# Around a Tryptophan: A Minibinder on a Panacea Domain-Containing Protein

A tryptophan stands out in this binding site: a broad aromatic surface with acidic side chains close by and an arginine not far off. A partner must cover the ring and also answer the charges around it. The tryptophan belongs to a Panacea domain-containing protein from Rheinheimera, and the sequence used here may be only one domain of it. The binder is a 94-residue helical minibinder.

Every structure and every verdict on binding below is a computed prediction, based on how a modelled interface was judged, not a laboratory measurement.

Target sequence: MYSETRAAQMAAFMLQLHGGRMPYLKLIKLMYLAERKAMALWGESITGDSFVAMTRGPVLSQTYDLIKTGSRYPVEKGWEYYVKDEANHEVSLARAVDDDDFADLSLAETDILENIFSEFGAKDQWQLVDYTHDGNCPEWRDPDGSSLPIRPQDIFIALTNDVNKAAKLTDRYRENLQLKEQKRKIL

Starting binder sequence: GLEELSDEIDELAAEAASRMIKGEDYRETFEKLLKKLNIFKKAVSPDEAKKKLLYAKVVIQDGYSQARLPIEVKEEIAEGLNKIEEEILAAENN

A model of the two together, with the target as the first chain:
């Protein structure tokens, strides 16, 4: 289940680490790499977003739509509360942030964001695109001018290099999503 | 009675999930949950057993997801519940 508020807080966290403004292509790559790390550590995503292969590398599907078109159904303290469009294909913090603005993110999740930024934050957007193309994200395939889904199994295969282990992780991932949907109906 | 056992299962699932989220030792509580589910599934219809198990799985999954437990630990927990599900389905096909 996608959480716009968690996505907005992740984006705001990355933006504050970078000085409040960055190319949106850089932002989405940093967020993708953070989600990929959560998949590696916990077998779950931070935001519940889906993954898509685009020409300029992998993206988080619904978060990318928020960047490009904004929120169709705005939520309280959602994307536009924290992130605004800028010239030259950049995005910036819409407001000053402090620790209270990240209350939906655990310490473990903000640790991932800090570690991803420490490793990748000095790269510009094109270096990040190259990183994702150069075999570091084997789940990405060139979509030949369109887009292709990146399924959870593709990520787990890339992370484990073991089809059987990836299948078990994928089954767990899908069951967890199903149980979260059942929680809404049962609880 | 069966109602008391059903309530006890719900309480054990909630306690185990709470312990996971708080970083406390949940394993004894979780093992008790599995034992009570095994007793319950033998005393009720397969449909009733499936419903109680689904409720327990939802509560436990919420707990270990919020706790951000490592993949290996989550697999161990899920496997325990899924073994009970397999036994319910096998009995249903008898």
């Amino acid at each position: 289940m996608y959480s716009e508020t968690r996505a907005a807080q992740m984006a705001a966290f990355m933006l504050q680490l970078h000085g409040g403004r960055m190319p949106y292509l850089k932002l989405i790559k940093l967020m993708y790499l953070a989600e990929r790390k959560a998949m590696a550590l916990w077998g779950e995503s931070i935001t519940g977003d889906s993954f898509v292969a685009m020409t300029r590398g992998p993206v988080l599907s619904q978060t990318y739509d928020l960047i490009k078109t904004g929120s169709r159904y705005p939520v309280e303290k959602g994307w536009e509360y924290y992130v605004k469009d800028e010239a030259n294909h950049e995005v910036s913090l819409a407001r000053a942030v402090d620790d209270d603005d990240f209350a939906d993110l655990s310490l473990a999740e903000t640790d991932i964001l800090e570690n991803i930024f420490s490793e990748f934050g000095a790269k510009d957007q094109w270096q990040l695109v190259d990183y994702t193309h150069d075999g570091n994200c084997p789940e990405w395939r060139d979509p030949d001018g369109s887009s292709l889904p990146i399924r959870p199994q593709d990520i787990f295969i890339a992370l484990t290099n073991d089809v059987n282990k990836a299948a078990k992780l994928t089954d767990r991932y899908r069951e967890n999503l199903q149980l979260k949907e059942q929680k809404r109906k049962i609880l | 009675g069966l109602e008391e056992l059903s309530d006890e299962i719900d309480e054990l699932a909630a306690e185990a999930a709470s312990r996971m989220i708080k970083g406390e030792d949940y394993r004894e509580t979780f093992e008790k949950l599995l034992k009570k589910l095994n007793i319950f599934k033998k005393a009720v219809s397969p449909d009733e057993a499936k419903k109680k198990l689904l409720y327990a799985k939802v509560v436990i999954q919420d707990g270990y997801s919020q706790a951000r437990l490592p993949i290996e630990v989550k697999e161990e927990i899920a496997e325990g519940l899924n073994k009970i599900e397999e036994e319910i389905l096998a009995a249903e096909n008898n």

The tryptophan is target Trp42. In the starting model, binder Arg68, in the loop before helix 4, packed against it and formed salt bridges with target Glu44 and Glu109, despite lying near target Arg6. Binder helix 3 ran along the target's C-terminal helix and tail, with Tyr55 and Val58 on the greasy residues Ile186 and Leu187. Helix 4 placed Ile71 beside Trp42 and Glu75 against target Arg172. Each step below changed the template, meaning the best design so far.

## Q61T/D62E/I71L/E75N

Entry for Q61T/D62E/I71L/E75N: relative to the template, binding was predicted to deteriorate greatly. The template was kept. Gln61 had packed on target Asn176, Leu179 and Lys180, Asp62 had paired with target Lys183, Ile71 had sat among Leu41, Trp42, Gly43 and Leu169, and Glu75 had held Arg172 by a salt bridge. The model of the variant did not settle into a trustworthy arrangement, so its new contacts cannot be read. E75N removed a charge that suited Arg172, which may have contributed, but four mutations arrived together and none can be singled out.

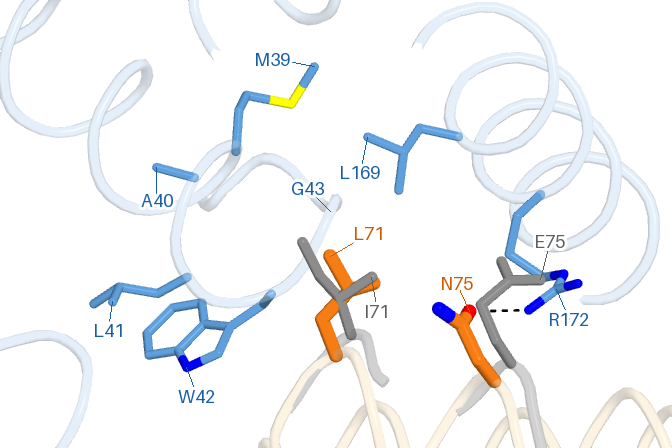
I71L and E75N near target Trp42, Leu169 and Arg172, with the old side chains in gray, the new ones in orange and the target's residues in blue. Only one of the repeated predictions is pictured each time, with dashes for its possible hydrogen bonds; a bond that most other predictions lack is treated as absent in the text.

## L69I

What L69I did to predicted binding was weaken it, and the template stayed as it was. Leu69, in the loop beside Arg68, made only slight contact with target Trp42, and so did its replacement. Leucine and isoleucine are equally greasy and equal in size, differing only in where they branch. The contacts do not explain the loss.

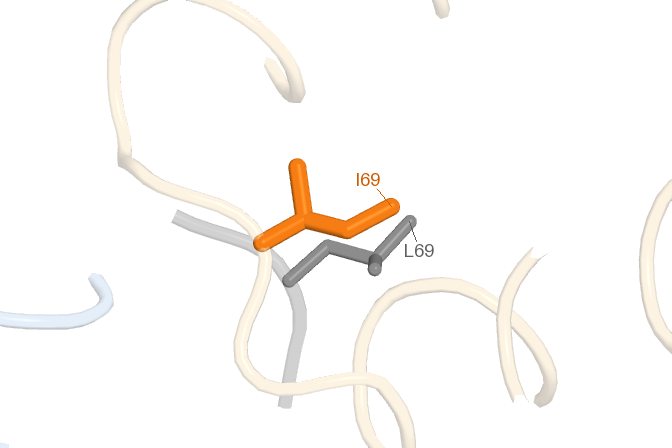
L69I in the binder's loop, with no target residue close enough to be drawn.

## E79D

Evaluated: E79D. This binder was predicted to bind about as strongly as the template, and the mutation was not carried forward. Glu79, on helix 4, had only grazed target Arg172, whereas Asp79 formed a salt bridge with it. Glu75 already supplied a negative partner for that arginine, so a second one may have added little.

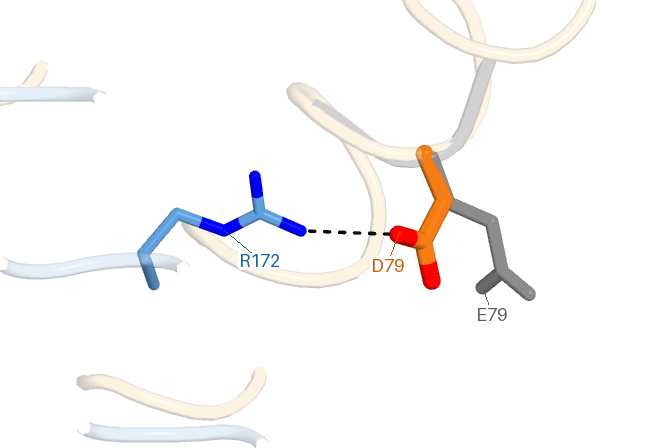
E79D beside target Arg172.

## E75K

Entry for E75K: relative to the template, predicted binding deteriorated greatly, and the template stood. Glu75 had packed on target Arg172 and paired with its charge. Lysine reverses the sign, setting positive against positive, and repulsion is the likely reason for the loss. No dependable model of the new interface emerged to show where Lys75 would go.

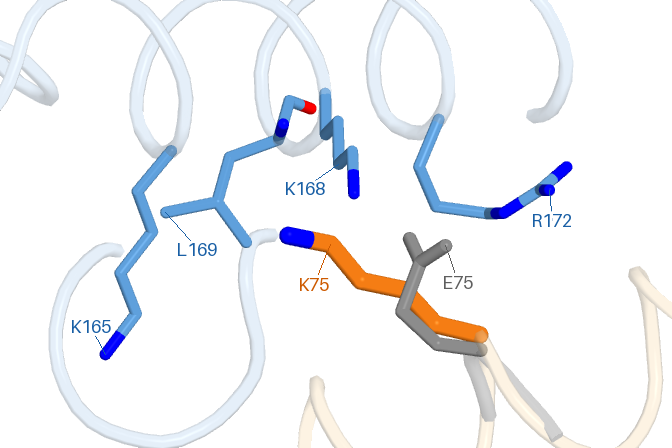
E75K laid onto the earlier pose, near target Lys165, Lys168, Leu169 and Arg172.

## R68E

What R68E did to predicted binding was weaken it severely, so the template did not change. Arg68 had covered Trp42 and bridged to target Glu44 and Glu109. A glutamate there would bring a third negative charge to two existing ones, and repulsion probably outweighed any relief at nearby target Arg6. The variant's own contacts could not be modelled with confidence.

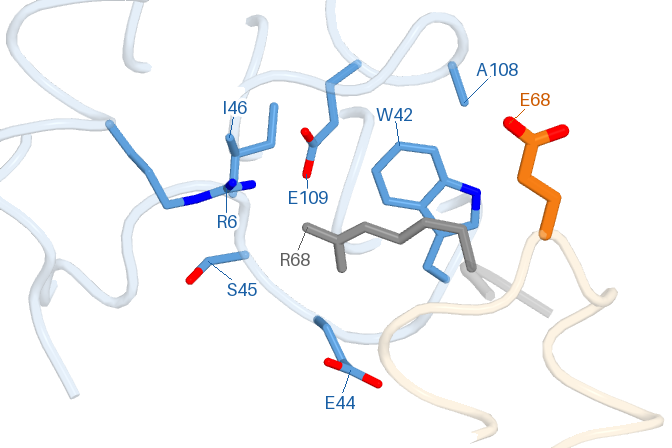
R68E laid onto the earlier pose, near target Arg6, Trp42, Glu44 and Glu109.

## Y55L

Evaluated: Y55L. This binder was predicted to bind more weakly than the template, which was retained. Tyr55, on helix 3, had packed on target Ile186 and Leu187. Leu55 kept Ile186 but lost Leu187, and neighbouring Val58 lost its packing on Leu187 too. Leucine is greasy but smaller than tyrosine and has no ring, so it probably covered less of this tail.

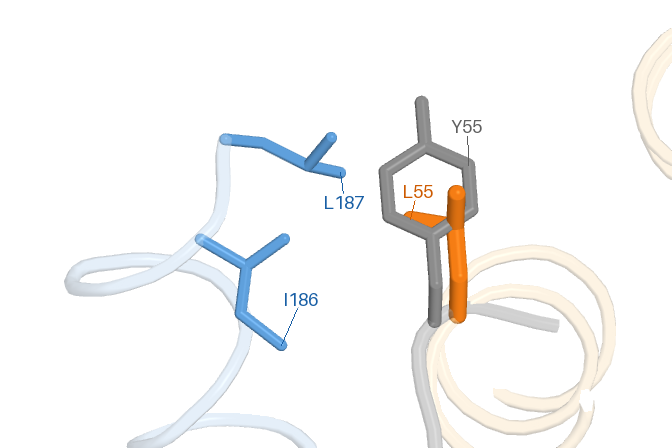
Y55L beside target Ile186 and Leu187.

## I39K/E75A/A78V/E79D

Entry for I39K/E75A/A78V/E79D: relative to the template, predicted binding improved, and all four mutations were carried into a new template. Ala75 still packed on target Arg172 but gave up the salt bridge, which Asp79 now supplied. Val78 packed on the same arginine, as Ala78 had. Residue 39, on helix 2, had no steady contact with the target before or after.

Elsewhere, Gln61 gained a hydrogen bond to target Asn176 while Tyr64 lost its own, and Ile71 no longer packed on Leu41. One reading is that Arg172 was served as well by an acid at 79 as by one at 75. The gain belongs to the set, however, since only E79D had been tried alone, with no clear effect.

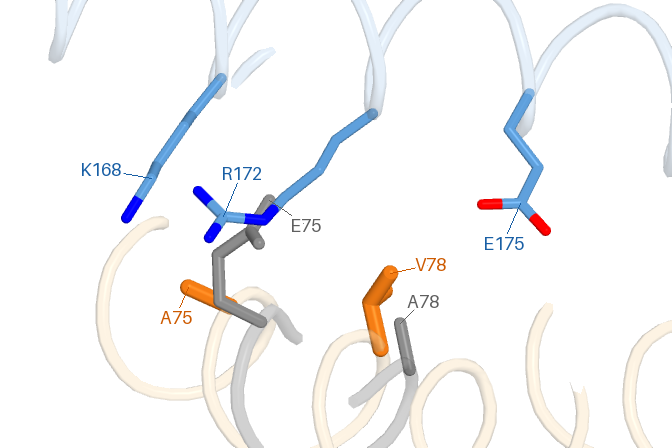
E75A and A78V near target Lys168, Arg172 and Glu175.

## L54N/K57W/R68T/P70L

What L54N/K57W/R68T/P70L did to predicted binding was weaken it severely, and the template was kept. Leu54 had lightly touched target Leu179 and Gln182, and Pro70 had lightly touched Leu41. Lys57 had paired with target Glu175 while lying on Leu179, and Arg68 had held its place at Trp42. K57W and R68T each removed a positive charge that faced target acids, a plausible source of trouble. With no reliable model and four changes at once, the blame cannot be divided.

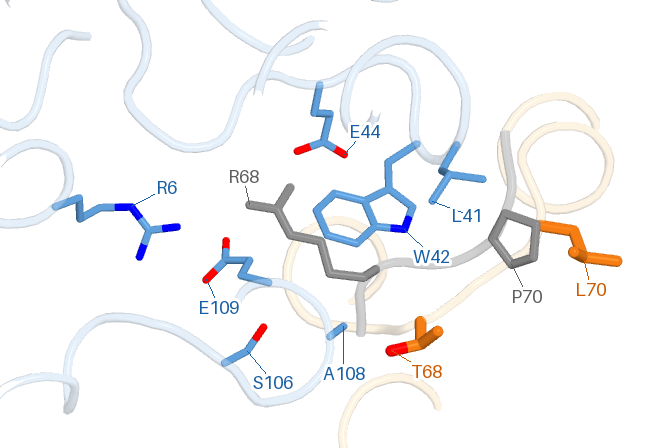
R68T and P70L laid onto the earlier pose, near target Leu41, Trp42, Glu44 and Glu109.

## R68V

Evaluated: R68V. This binder was predicted to bind far more weakly than the template, which remained in place. Valine is greasy, as a neighbour of Trp42 might be, but it is short and uncharged. It could not replace the salt bridges to target Glu44 and Glu109, and that is the likeliest reason for the loss. The modelled interface was too uncertain to say more.

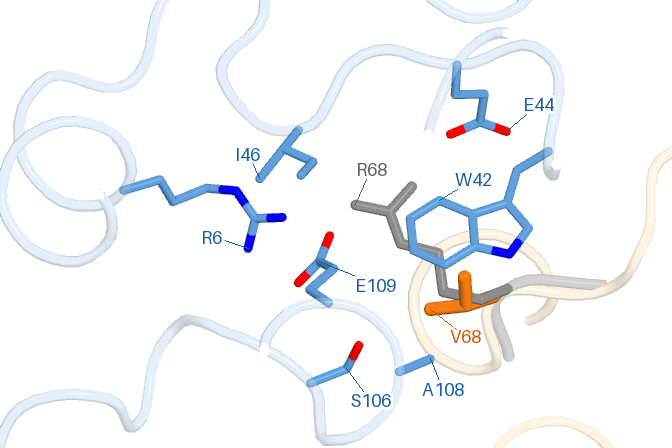
R68V near target Arg6, Trp42, Glu44 and Glu109.

## K57L/Y64D/L69Y/K74E

Entry for K57L/Y64D/L69Y/K74E: relative to the template, predicted binding deteriorated greatly, and nothing was carried forward. Lys57 had paired with target Glu175 and Lys74 with target Glu44. Tyr64 had touched Glu44 and Asn176 lightly, and Leu69 had brushed Leu41 and Trp42. K57L erased one favourable charge and K74E reversed another, so lost attraction to the target's acids may have played a part. The model was not firm enough to reveal the new contacts or to separate the four.

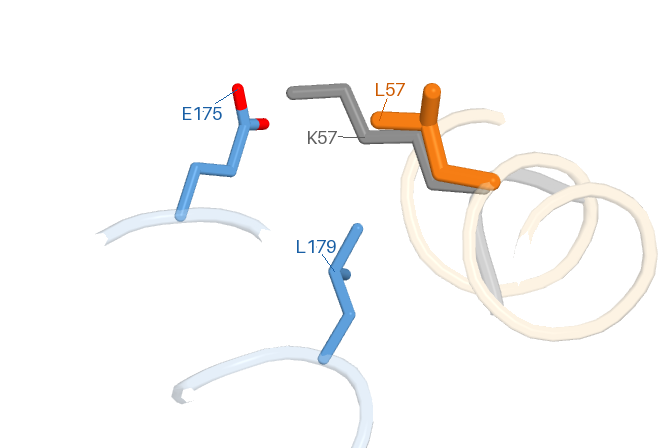
K57L laid onto the earlier pose, near target Glu175 and Leu179.

## L54M/Y64H/R68M/I71L

What L54M/Y64H/R68M/I71L did to predicted binding was weaken it severely, so the template held. Here the new contacts could be read. Met68 packed on target Trp42, Ala108 and Glu109, but both of Arg68's salt bridges were gone. Leu71 kept Trp42 and Leu169, yet lost Gly43 and a hydrogen bond between its backbone and that of target Leu41.

Met54 gained a light touch on Ile186, His64 touched the same residues as Tyr64, and Val78 came away from Arg172. The missing charge at 68 is a reasonable suspect, since packing on Trp42 survived, but the mutations were not tested apart.

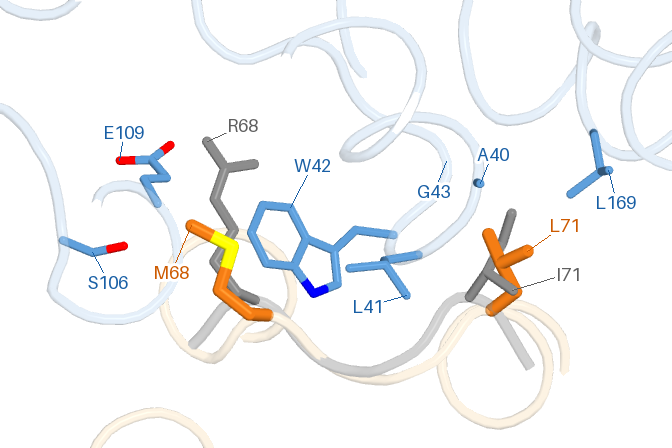
R68M and I71L near target Leu41, Trp42, Glu109 and Leu169.

## Y55K/K57R/R68K/L69F

Evaluated: Y55K/K57R/R68K/L69F. This binder was predicted to bind far more weakly than the template, which was left unchanged. K57R and R68K both preserved positive charge, opposite target Glu175 and opposite Glu44 and Glu109 respectively. Y55K replaced an aromatic residue that packed on target Ile186 with a charged one, a poor match for a greasy surface and a possible contributor. L69F enlarged a residue that had only grazed Leu41 and Trp42. The interface was not modelled reliably, so each mutation's share is unknown.

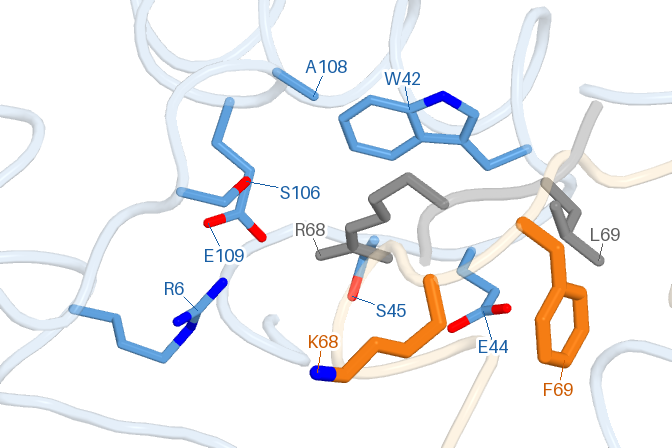
R68K and L69F laid onto the earlier pose, near target Arg6, Trp42, Glu44 and Glu109.

## Y64F

Entry for Y64F: relative to the template, predicted binding deteriorated greatly, and Tyr64 was kept. The mutation removed a single hydroxyl group and left the ring. In the template Tyr64 only lightly touched target Glu44 and Asn176, though in the starting model it had hydrogen-bonded to Asn176. Losing that polar group beside polar neighbours may matter, but such modest contacts do not account for so large a drop, and the variant gave no clear model to consult.

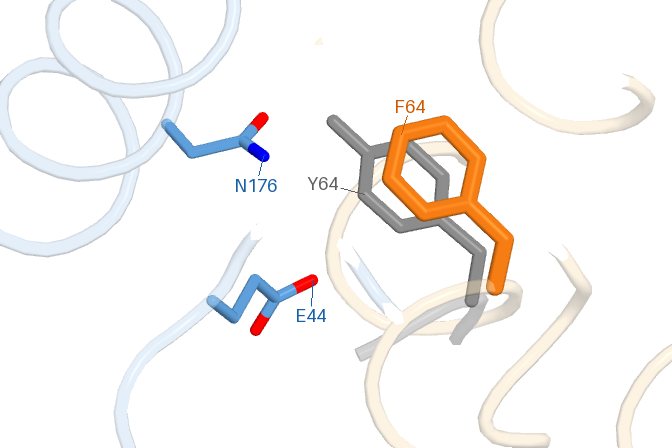
Y64F near target Glu44 and Asn176.

## A75F

What A75F did to predicted binding was weaken it, and Ala75 stayed. On paper the contacts grew: Phe75 packed on target Lys168, Leu169 and Arg172, where Ala75 had met only Arg172, and Asp79 added a salt bridge with Lys168. The contacts therefore do not explain the result. A bulky ring may have carried a cost that a contact list does not show.

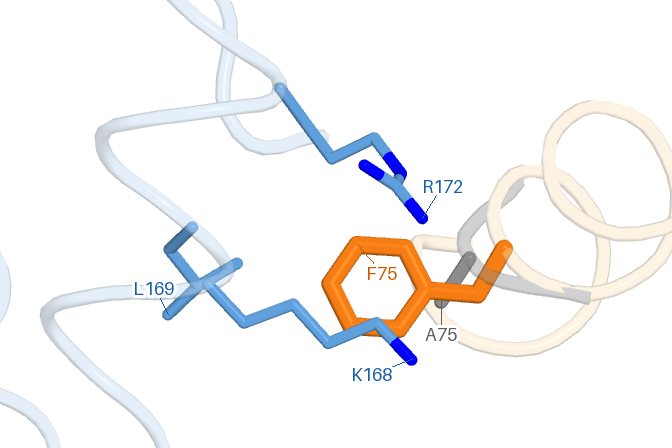
A75F near target Lys168, Leu169 and Arg172.

## Q61S

Evaluated: Q61S. This binder was predicted to bind more strongly than the template, and Ser61 was carried forward. Gln61 had hydrogen-bonded to target Asn176 and packed on Asn176, Leu179 and Lys180. Ser61 kept only Leu179, while Ser65, further along helix 3, gained a hydrogen bond to Asn176. The smaller side chain may have let Ser65 take over that polar partner.

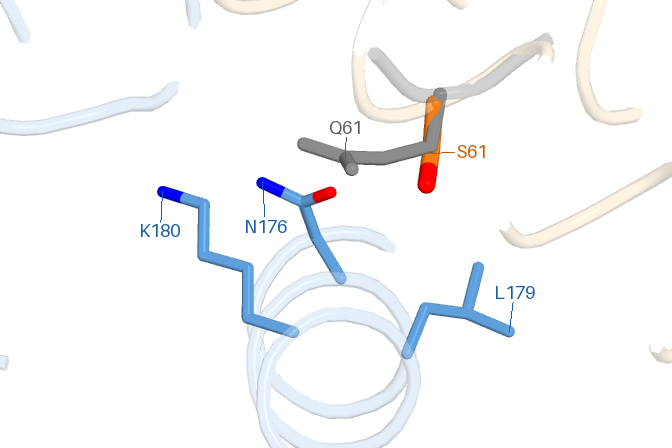
Q61S near target Asn176, Leu179 and Lys180.

## The best design

The overall best was this last template, which carried I39K/Q61S/E75A/A78V/E79D relative to the start. It was predicted to bind far more strongly than the starting design, with a confidently modelled interface.

Final binder sequence: GLEELSDEIDELAAEAASRMIKGEDYRETFEKLLKKLNKFKKAVSPDEAKKKLLYAKVVISDGYSQARLPIEVKAEIVDGLNKIEEEILAAENN

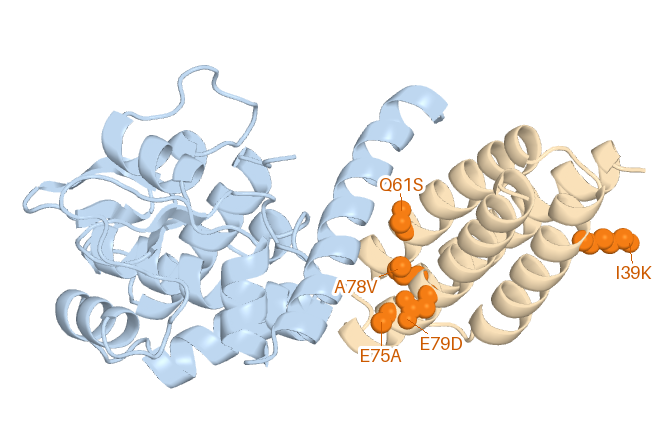
The whole final complex, with the target in pale blue, the binder in pale orange and the side chains that differ from the start as orange spheres.

## What this target wants from a binder

The predictions favor arginine at binder position 68, where it can cover target Trp42 and pair with Glu44 and Glu109. Glutamate and valine each failed there alone; threonine, methionine and lysine appeared only in groups that failed, so the verdict on them is less certain.

Around target Arg172, they favor a small residue at 75, valine at 78 and an acid at 79. Lysine at 75 is to be avoided, and phenylalanine there was also predicted to be worse. Since the helpful changes came as a set, their separate worth is unknown, as is that of Lys39, which made no steady contact.

On the target's C-terminal stretch, tyrosine at 55 suits Ile186 and Leu187 better than leucine. Serine at 61 is favored over glutamine, leaving Ser65 to meet Asn176. Tyrosine at 64 should keep its hydroxyl, though the reason is unclear, and leucine at 69 is preferred to isoleucine.

Lysines at 57 and 74 match the acids Glu175 and Glu44, Asp62 matches Lys183, and Ile71 fits beside Trp42. Changes at these four positions were tried only within failing groups, so keeping them is prudent rather than proven. Overall, the predictions favor matching each charge with its opposite, covering the greasy patches, and not assuming that more contact means stronger binding.